# A nanobody against the strand and helix of a bacterial SH3 domain-containing protein

The starting design is a 126-residue nanobody that lays its third hypervariable loop, CDR3, along a strand and a neighbouring helix of its target, an SH3 domain-containing protein from Gammaproteobacteria. Nothing here has been measured: both the structures and the effects of the edits are computed predictions.

Target sequence: MRGFFAAALFAAIAGCSTAPGLLEQAPELFNSSKSVQQVTVCLSQTWTQRNKVVRVLPTESGQRIVIDNPVNHGVIAIVELASAPAGTSARYWKGAGLTGWARDDLKACLD

Starting nanobody: EVQLVESGGGLVQPGGSLRLSCAASGRILIIFYMAWYRQAPGKGRELVAGISRGGSTNYADSVKGRFTISRDNAKNTLYLQMNSLRPEDTAVYYCAAMVVYTPSDSPAELIFRLYWGQGTLVTVSS

Here is the predicted structure of the unmutated complex.
Amino acid sequence: MRGFFAAALFAAIAGCSTAPGLLEQAPELFNSSKSVQQVTVCLSQTWTQRNKVVRVLPTESGQRIVIDNPVNHGVIAIVELASAPAGTSARYWKGAGLTGWARDDLKACLD
Amino acid sequence: EVQLVESGGGLVQPGGSLRLSCAASGRILIIFYMAWYRQAPGKGRELVAGISRGGSTNYADSVKGRFTISRDNAKNTLYLQMNSLRPEDTAVYYCAAMVVYTPSDSPAELIFRLYWGQGTLVTVSS
């Protein structure tokens, strides 16, 4: 994967996004009364059913979930989940293109 | 890598029965969900039945009461018992599995991925 290219090179990789580039953007914030584990399972099942590759990695404060396109290997979206007193806080970064379905799935799993 | 191999397809008369099997093999930590899909000529692939690791099932309306999905977790094998077969059940049947595995060079990471078999043909005709 070409994760170290700057955003100005995005046109050379047909709409592909990289995790370092996406994480530099301001995330959209969400909260849920569900546990990190409940949300992780929901998202992983949902996005795998969409024929996406889902990578789940530990972070210092919880988990990071990365959705990859199985064909071009670009990052579709990133979600970071952290435990909060009333459940889970989530940070969402969208990749390039029409990714509204990923945001909708996130909201559905958080509800 | 993971492979799914279907078997049990064939030609059967209307009202008959068939039992499909799908064996999963390879580097597998967990198979989270398994399902049968089908694709008739000129149509899209549609879900027929699915089953979770815990045994919860779901069925397409068109097959409820006629088809039964099951799995053997010890053998990583999925089954579909098809009874009261109709000509409209004619299709290529595909096994699908949501597999979780850990990369050898990143053991803290979990990868969730959908794998597909190559399909087995079911023909329901007189």

Residues are numbered sequentially along each chain, not by an antibody numbering scheme. The target's helix presents Ser44, Gln45, Thr48 and Gln49, and its strand runs from Val53 to Pro58. Backbone hydrogen bonds join binder Leu110 to target Val56 and binder Phe112 to target Val54. Around them, binder Ala108, Glu109, Ile111 and Arg113 lie against the strand, while Phe112 also reaches the helix. Binder Met98, near the start of CDR3, and Phe32, in CDR1, meet the helix as well.

Each trial makes an edit to the best design so far and is judged against that design.

## Contacts on the strand and helix

Trial 1 makes the edit F112S, and predicted affinity falls. Binder Phe112 rests against target Ser44 and Val56, bridging helix and strand, whereas the serine variant cannot be placed on the target with confidence. Serine has the same backbone groups to offer target Val54, so the likely cause is the missing ring.

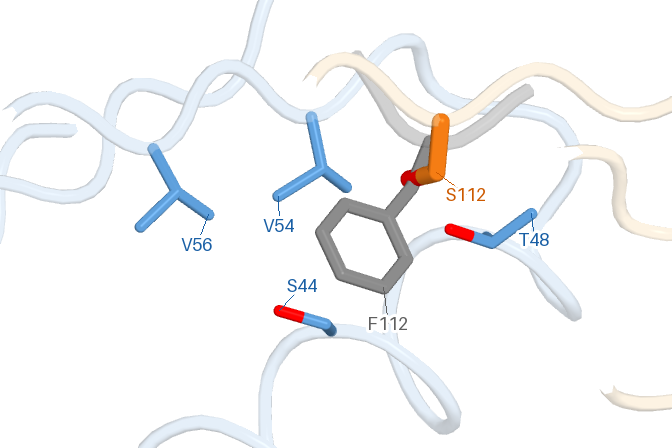
F112S, overlaid on the earlier design's pose, with the old side chain in gray, the new one in orange and target Ser44, Thr48, Val54 and Val56 in blue. Only one of the repeated predictions is pictured each time, with dashes for its possible hydrogen bonds; the text follows the consensus of the predictions, so the two can differ.

In trial 2, E109F is predicted to be severely damaging. Binder Glu109 lies against target Arg55 and Leu57, and with phenylalanine there is no reliable binding arrangement. Glutamate plausibly suits this mixed surface because its methylene groups can meet the leucine while its negative charge complements the arginine. An aromatic ring adds bulk and removes the charge.

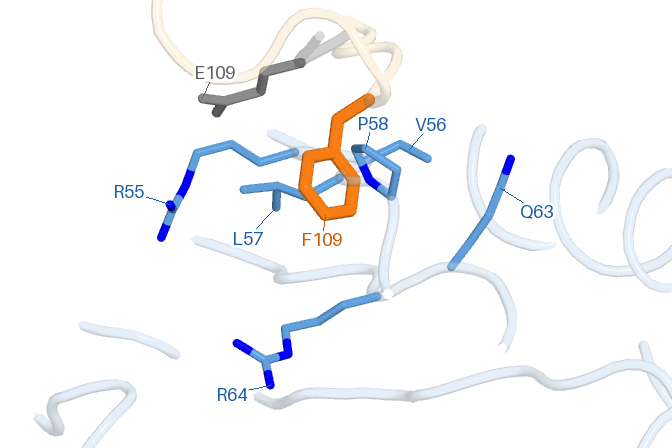
E109F, superimposed on the earlier pose, among target residues including Arg55, Leu57 and Arg64.

Trial 3 introduces M98A, and predicted affinity falls sharply. Binder Met98 stretches across Gln45, Thr48 and Gln49 of the target helix; after the edit, the nanobody's position is uncertain. A long, flexible side chain can fit against the carbon atoms of these polar residues, and alanine's methyl group probably cannot reach them.

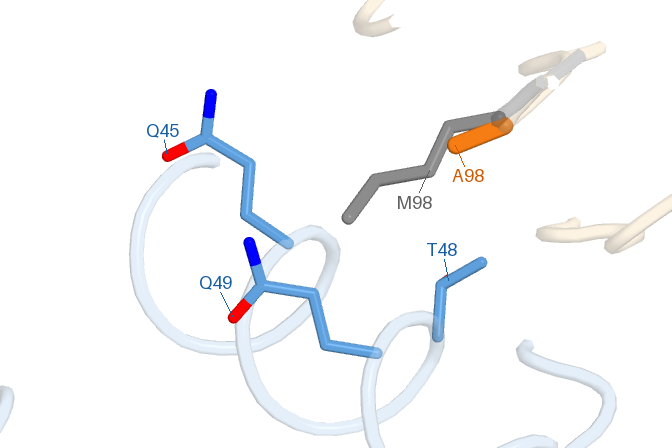
M98A, laid onto the earlier pose, beside target Gln45, Thr48 and Gln49.

## The helix face

F32L, in trial 4, is predicted to be advantageous. Binder Phe32 touches target Gln45, but Leu32 has no persistent contact with the target, so its own contacts do not explain the gain. The smaller side chain may let CDR3 settle differently: in this variant, binder Phe112 also meets target Thr48, and binder Glu109 forms a salt bridge with target Arg55. F32L is carried forward.

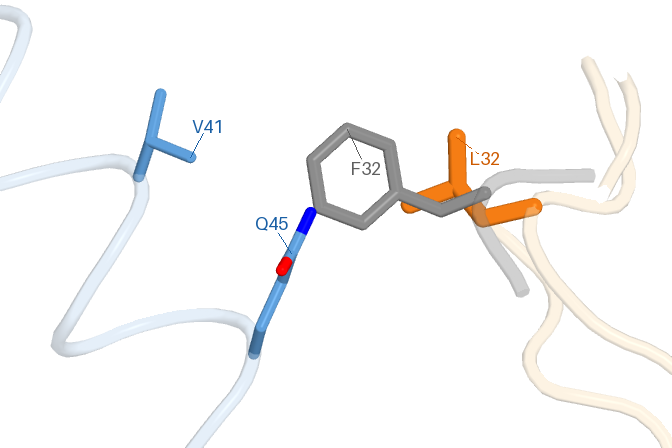
F32L, shown with target Val41 and Gln45.

With M98T in trial 5, predicted affinity falls. In the best design so far, binder Met98 contacts target Thr48 and Gln49. Thr98 keeps only Thr48, and binder Phe112 loses its own contact with that residue. The short, branched threonine appears to cover too little of the helix, and the effect spreads beyond the edited position.

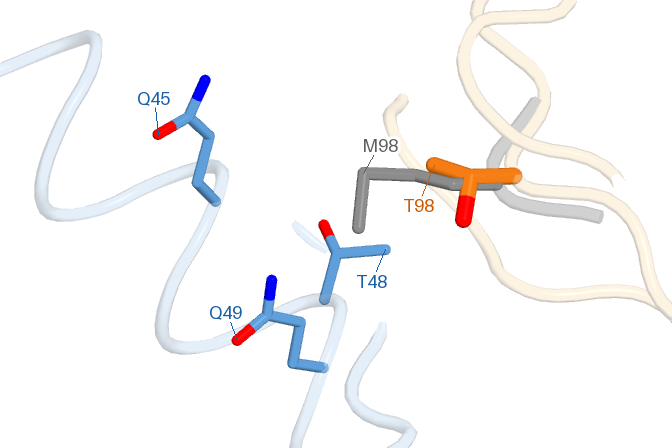
M98T next to target Gln45, Thr48 and Gln49.

## CDR3 along the strand

Trial 6 tests R113Y, which is predicted to be highly damaging. Binder Arg113 rests on target Val53, while the tyrosine variant has no dependable placement. A hydrophobic partner might seem to invite an aromatic ring, but arginine has a nonpolar stem of its own. Its flexibility, its charge or both may matter here.

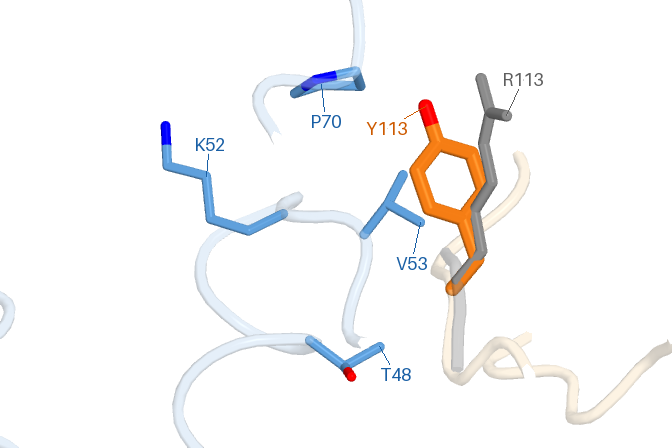
R113Y, overlaid on the earlier pose, with target Thr48, Lys52, Val53 and Pro70.

In trial 7, A108Y is predicted to be tolerated, with little change either way. Binder Ala108 sits against target Pro58, whereas Tyr108 only grazes Val56, Leu57 and Pro58. The larger residue seems to exchange a small, close contact for a broader, looser one. Alanine stays.

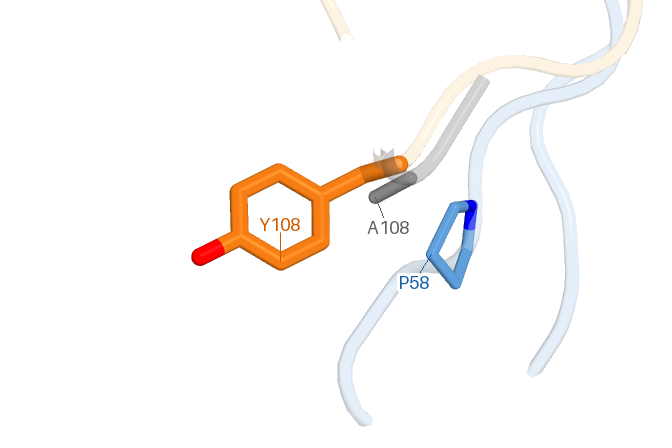
A108Y beside target Pro58.

Trial 8 applies E109F to the design carrying Leu32, and predicted affinity falls steeply. Here binder Glu109 has its salt bridge to target Arg55 as well as its packing against Arg55 and Leu57. Phenylalanine cannot form an ion pair, and the complex again becomes poorly defined. The edit does similar harm in trial 2, where there is no bridge to lose, so the bridge is unlikely to be the whole explanation.

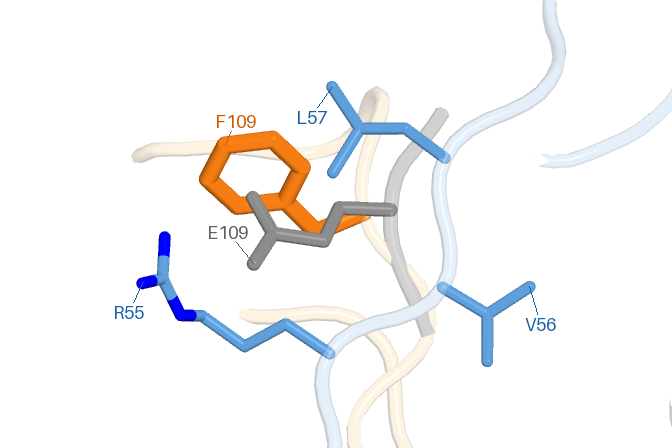
E109F with target Arg55, Val56 and Leu57.

Trial 9 makes the edit I111V, and predicted affinity rises. Binder Ile111 presses on target Arg55, while Val111 only brushes Val53, Val54 and Arg55. The salt bridge from binder Glu109 to Arg55 also disappears, so the contacts do not account for the improvement. One possibility is that valine keeps the beta-branching that favors an extended backbone while taking up less room beside the strand. The best design so far now carries F32L and I111V.

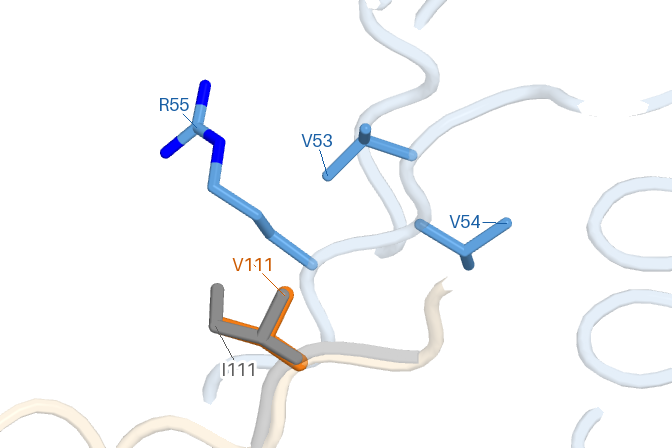
I111V alongside target Val53, Val54 and Arg55.

## Where the strand meets the helix

F112V, the edit in trial 10, is predicted to be severely damaging. Binder Phe112 now contacts target Ser44, Thr48 and Val56 and keeps its backbone hydrogen bond to Val54. With valine, no convincing complex emerges. Together with the serine variant, this suggests that the side chain must be large enough to span helix and strand, and that hydrophobicity alone is insufficient.

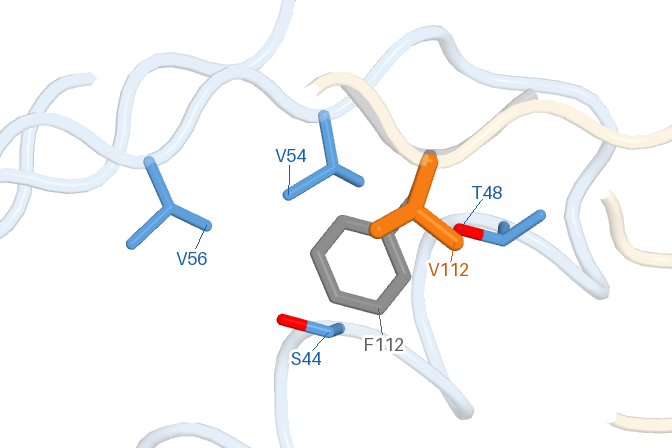
F112V among target Ser44, Thr48, Val54 and Val56.

Trial 11 returns to R113Y, now with Val111 present, and predicted affinity falls a long way. Binder Arg113 still lies on target Val53 before the edit, and the binding mode is again unresolved after it. Shortening the nearby side chain at position 111 evidently does not help tyrosine fit.

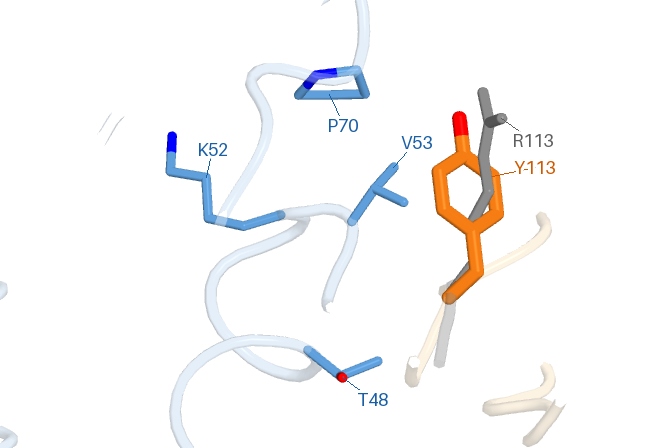
R113Y, superimposed on the earlier pose, near target Thr48, Lys52, Val53 and Pro70.

In trial 12, R113F is predicted to be strongly damaging. The contact between binder Arg113 and target Val53 gives way to an uncertain placement of the nanobody. Because phenylalanine lacks tyrosine's hydroxyl, that group is unlikely to be the problem. Both edits add a rigid ring and remove a positive charge, and these trials cannot separate the two effects.

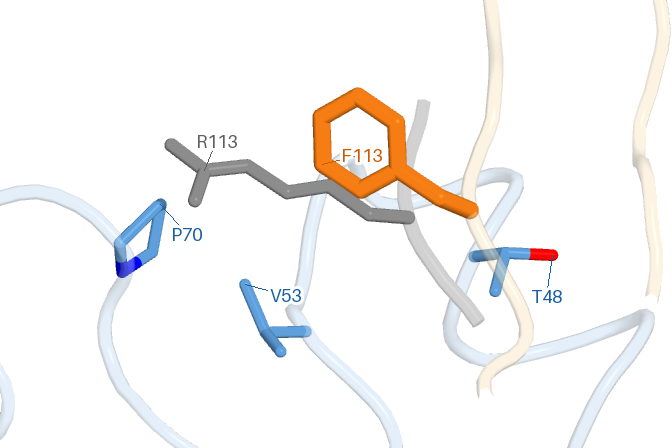
R113F with target Thr48, Val53 and Pro70.

Trial 13 introduces F112Y, and predicted affinity holds about level. Binder Tyr112 keeps the packing against target Ser44, Thr48 and Val56 and the backbone hydrogen bond to Val54. The ring seems to do the work, with the hydroxyl accommodated but bringing no clear benefit. Phe112 is retained.

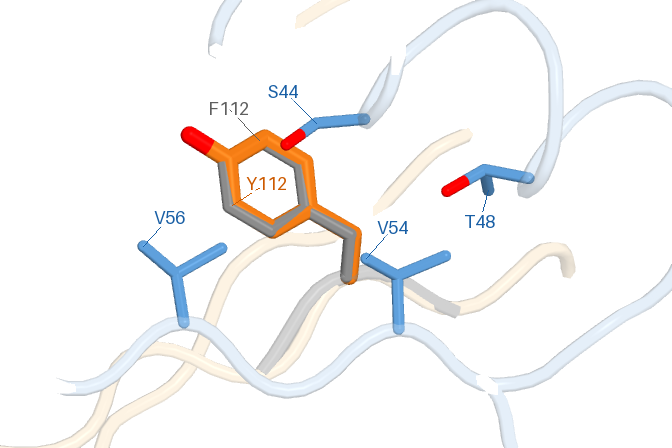
F112Y beside target Ser44, Thr48, Val54 and Val56.

## CDR1 and the CDR3 contact surface

Y33N, in trial 14, is predicted to be advantageous. Neither Tyr33 nor Asn33 in the binder's CDR1 makes a lasting contact with the target, so the interface offers no direct explanation. Replacing a bulky ring with a small polar amide might alter how the nanobody's loops rest against one another. Y33N joins F32L and I111V in the best design so far.

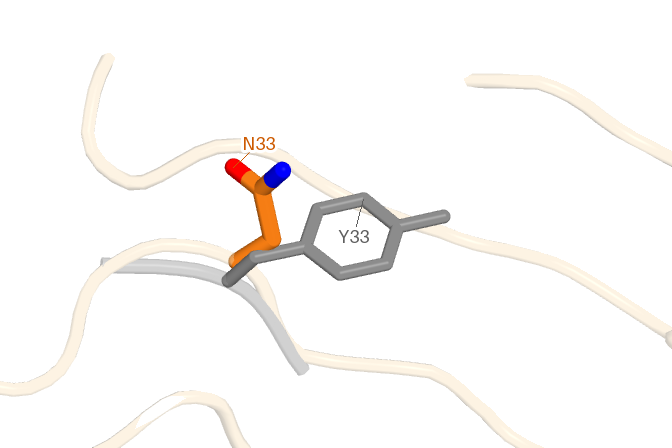
Y33N, with no target residue near enough to be drawn.

Trial 15 tests V111F, and predicted affinity falls sharply. Binder Val111 only skims target Val53, Val54 and Arg55, and the phenylalanine variant cannot be positioned reliably. Light contact need not mean that there is a cavity to fill. Valine fares better than both isoleucine and phenylalanine, which suggests that space here is limited.

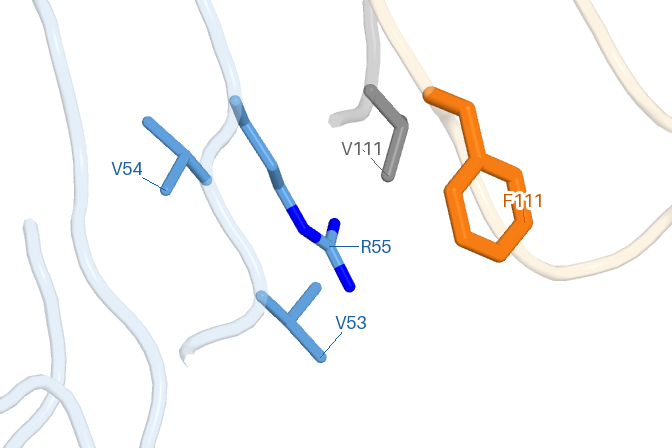
V111F next to target Val53, Val54 and Arg55.

In trial 16, F112Y is made with Asn33 in place and is predicted to be tolerated, without a clear gain. Either ring contacts target Ser44, Thr48 and Val56, and the backbone hydrogen bond to Val54 persists. The agreement with trial 13 supports treating the two residues as interchangeable at this position. The design keeps phenylalanine.

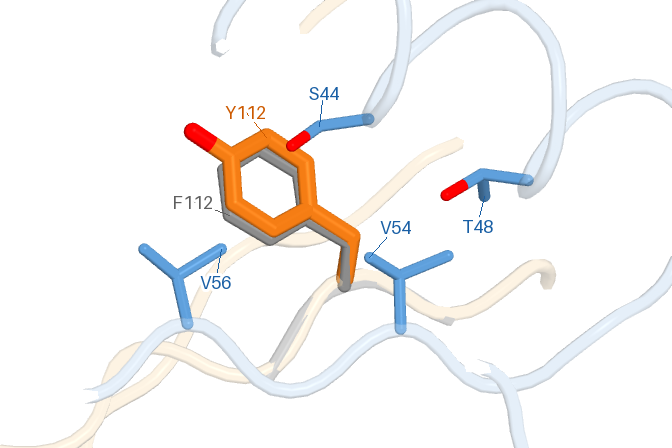
F112Y, shown with target Ser44, Thr48, Val54 and Val56.

Trial 17 repeats M98A on the best design so far, and predicted affinity falls heavily. Binder Met98 here covers target Gln45, Thr48 and Gln49, and cutting it back to alanine leaves no well-defined complex, as in trial 3. The gains made elsewhere apparently cannot replace this hold on the helix.

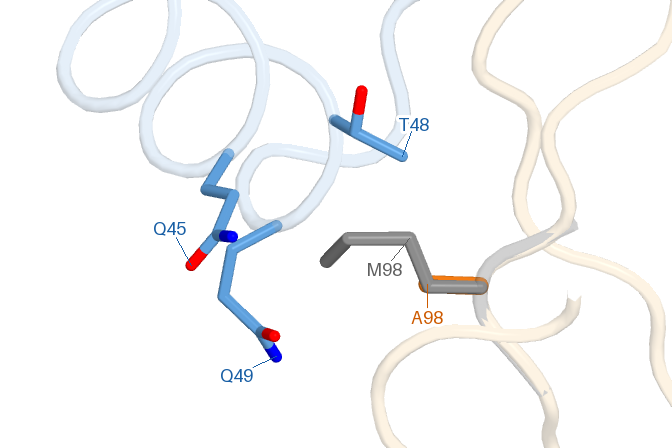
M98A, overlaid on the earlier pose, with target Gln45, Thr48 and Gln49.

E109D, in trial 18, is predicted to be severely damaging. Binder Glu109 lies against target Arg55 and Leu57, whereas the aspartate variant has no trustworthy placement. Aspartate preserves the charge but is shorter by a methylene group. Read with the phenylalanine trials, this suggests that neither charge nor nonpolar surface suffices alone, and that glutamate supplies a useful combination of reach and polarity.

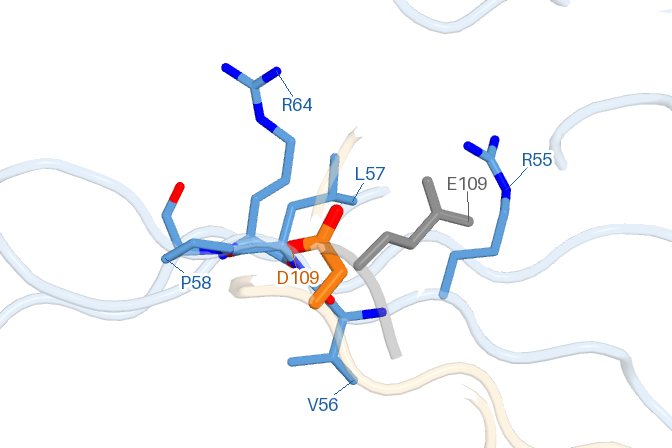
E109D, laid onto the earlier pose, among target residues including Arg55, Leu57 and Arg64.

## The interface as a whole

The best design overall is the one from trial 14, carrying F32L, Y33N and I111V. Its predicted affinity is far above that of the starting design, and its interface is modelled with moderate confidence. None of the three new side chains packs firmly against the target, so their benefits are probably indirect.

Final nanobody: EVQLVESGGGLVQPGGSLRLSCAASGRILIILNMAWYRQAPGKGRELVAGISRGGSTNYADSVKGRFTISRDNAKNTLYLQMNSLRPEDTAVYYCAAMVVYTPSDSPAELVFRLYWGQGTLVTVSS

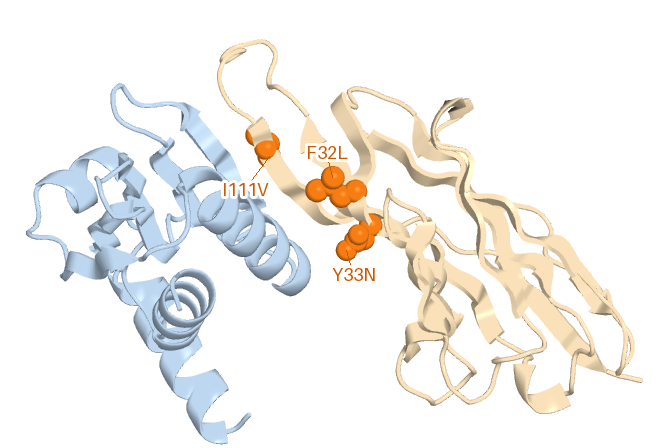
The final complex, with the target in pale blue, the binder in pale orange and the side chains changed by F32L, Y33N and I111V as orange spheres.

The predictions favor a binder whose CDR3 pairs with the target strand, through backbone hydrogen bonds from binder Leu110 and Phe112 to target Val56 and Val54, while its side chains cover both strand and helix. Binder position 112 calls for an aromatic ring, phenylalanine or tyrosine, against target Ser44, Thr48 and Val56. Position 98 does best with the long, flexible methionine across target Gln45, Thr48 and Gln49. Glutamate is favored at 109, beside target Arg55 and Leu57, and arginine at 113, on target Val53.

Around these anchors, the predictions favor modest size in the binder: valine at 111, leucine at 32 and asparagine at 33, with alanine sufficient at 108. They argue against shortening the side chains at 98 and 109, removing the ring at 112, or placing an aromatic ring at 109, 111 or 113.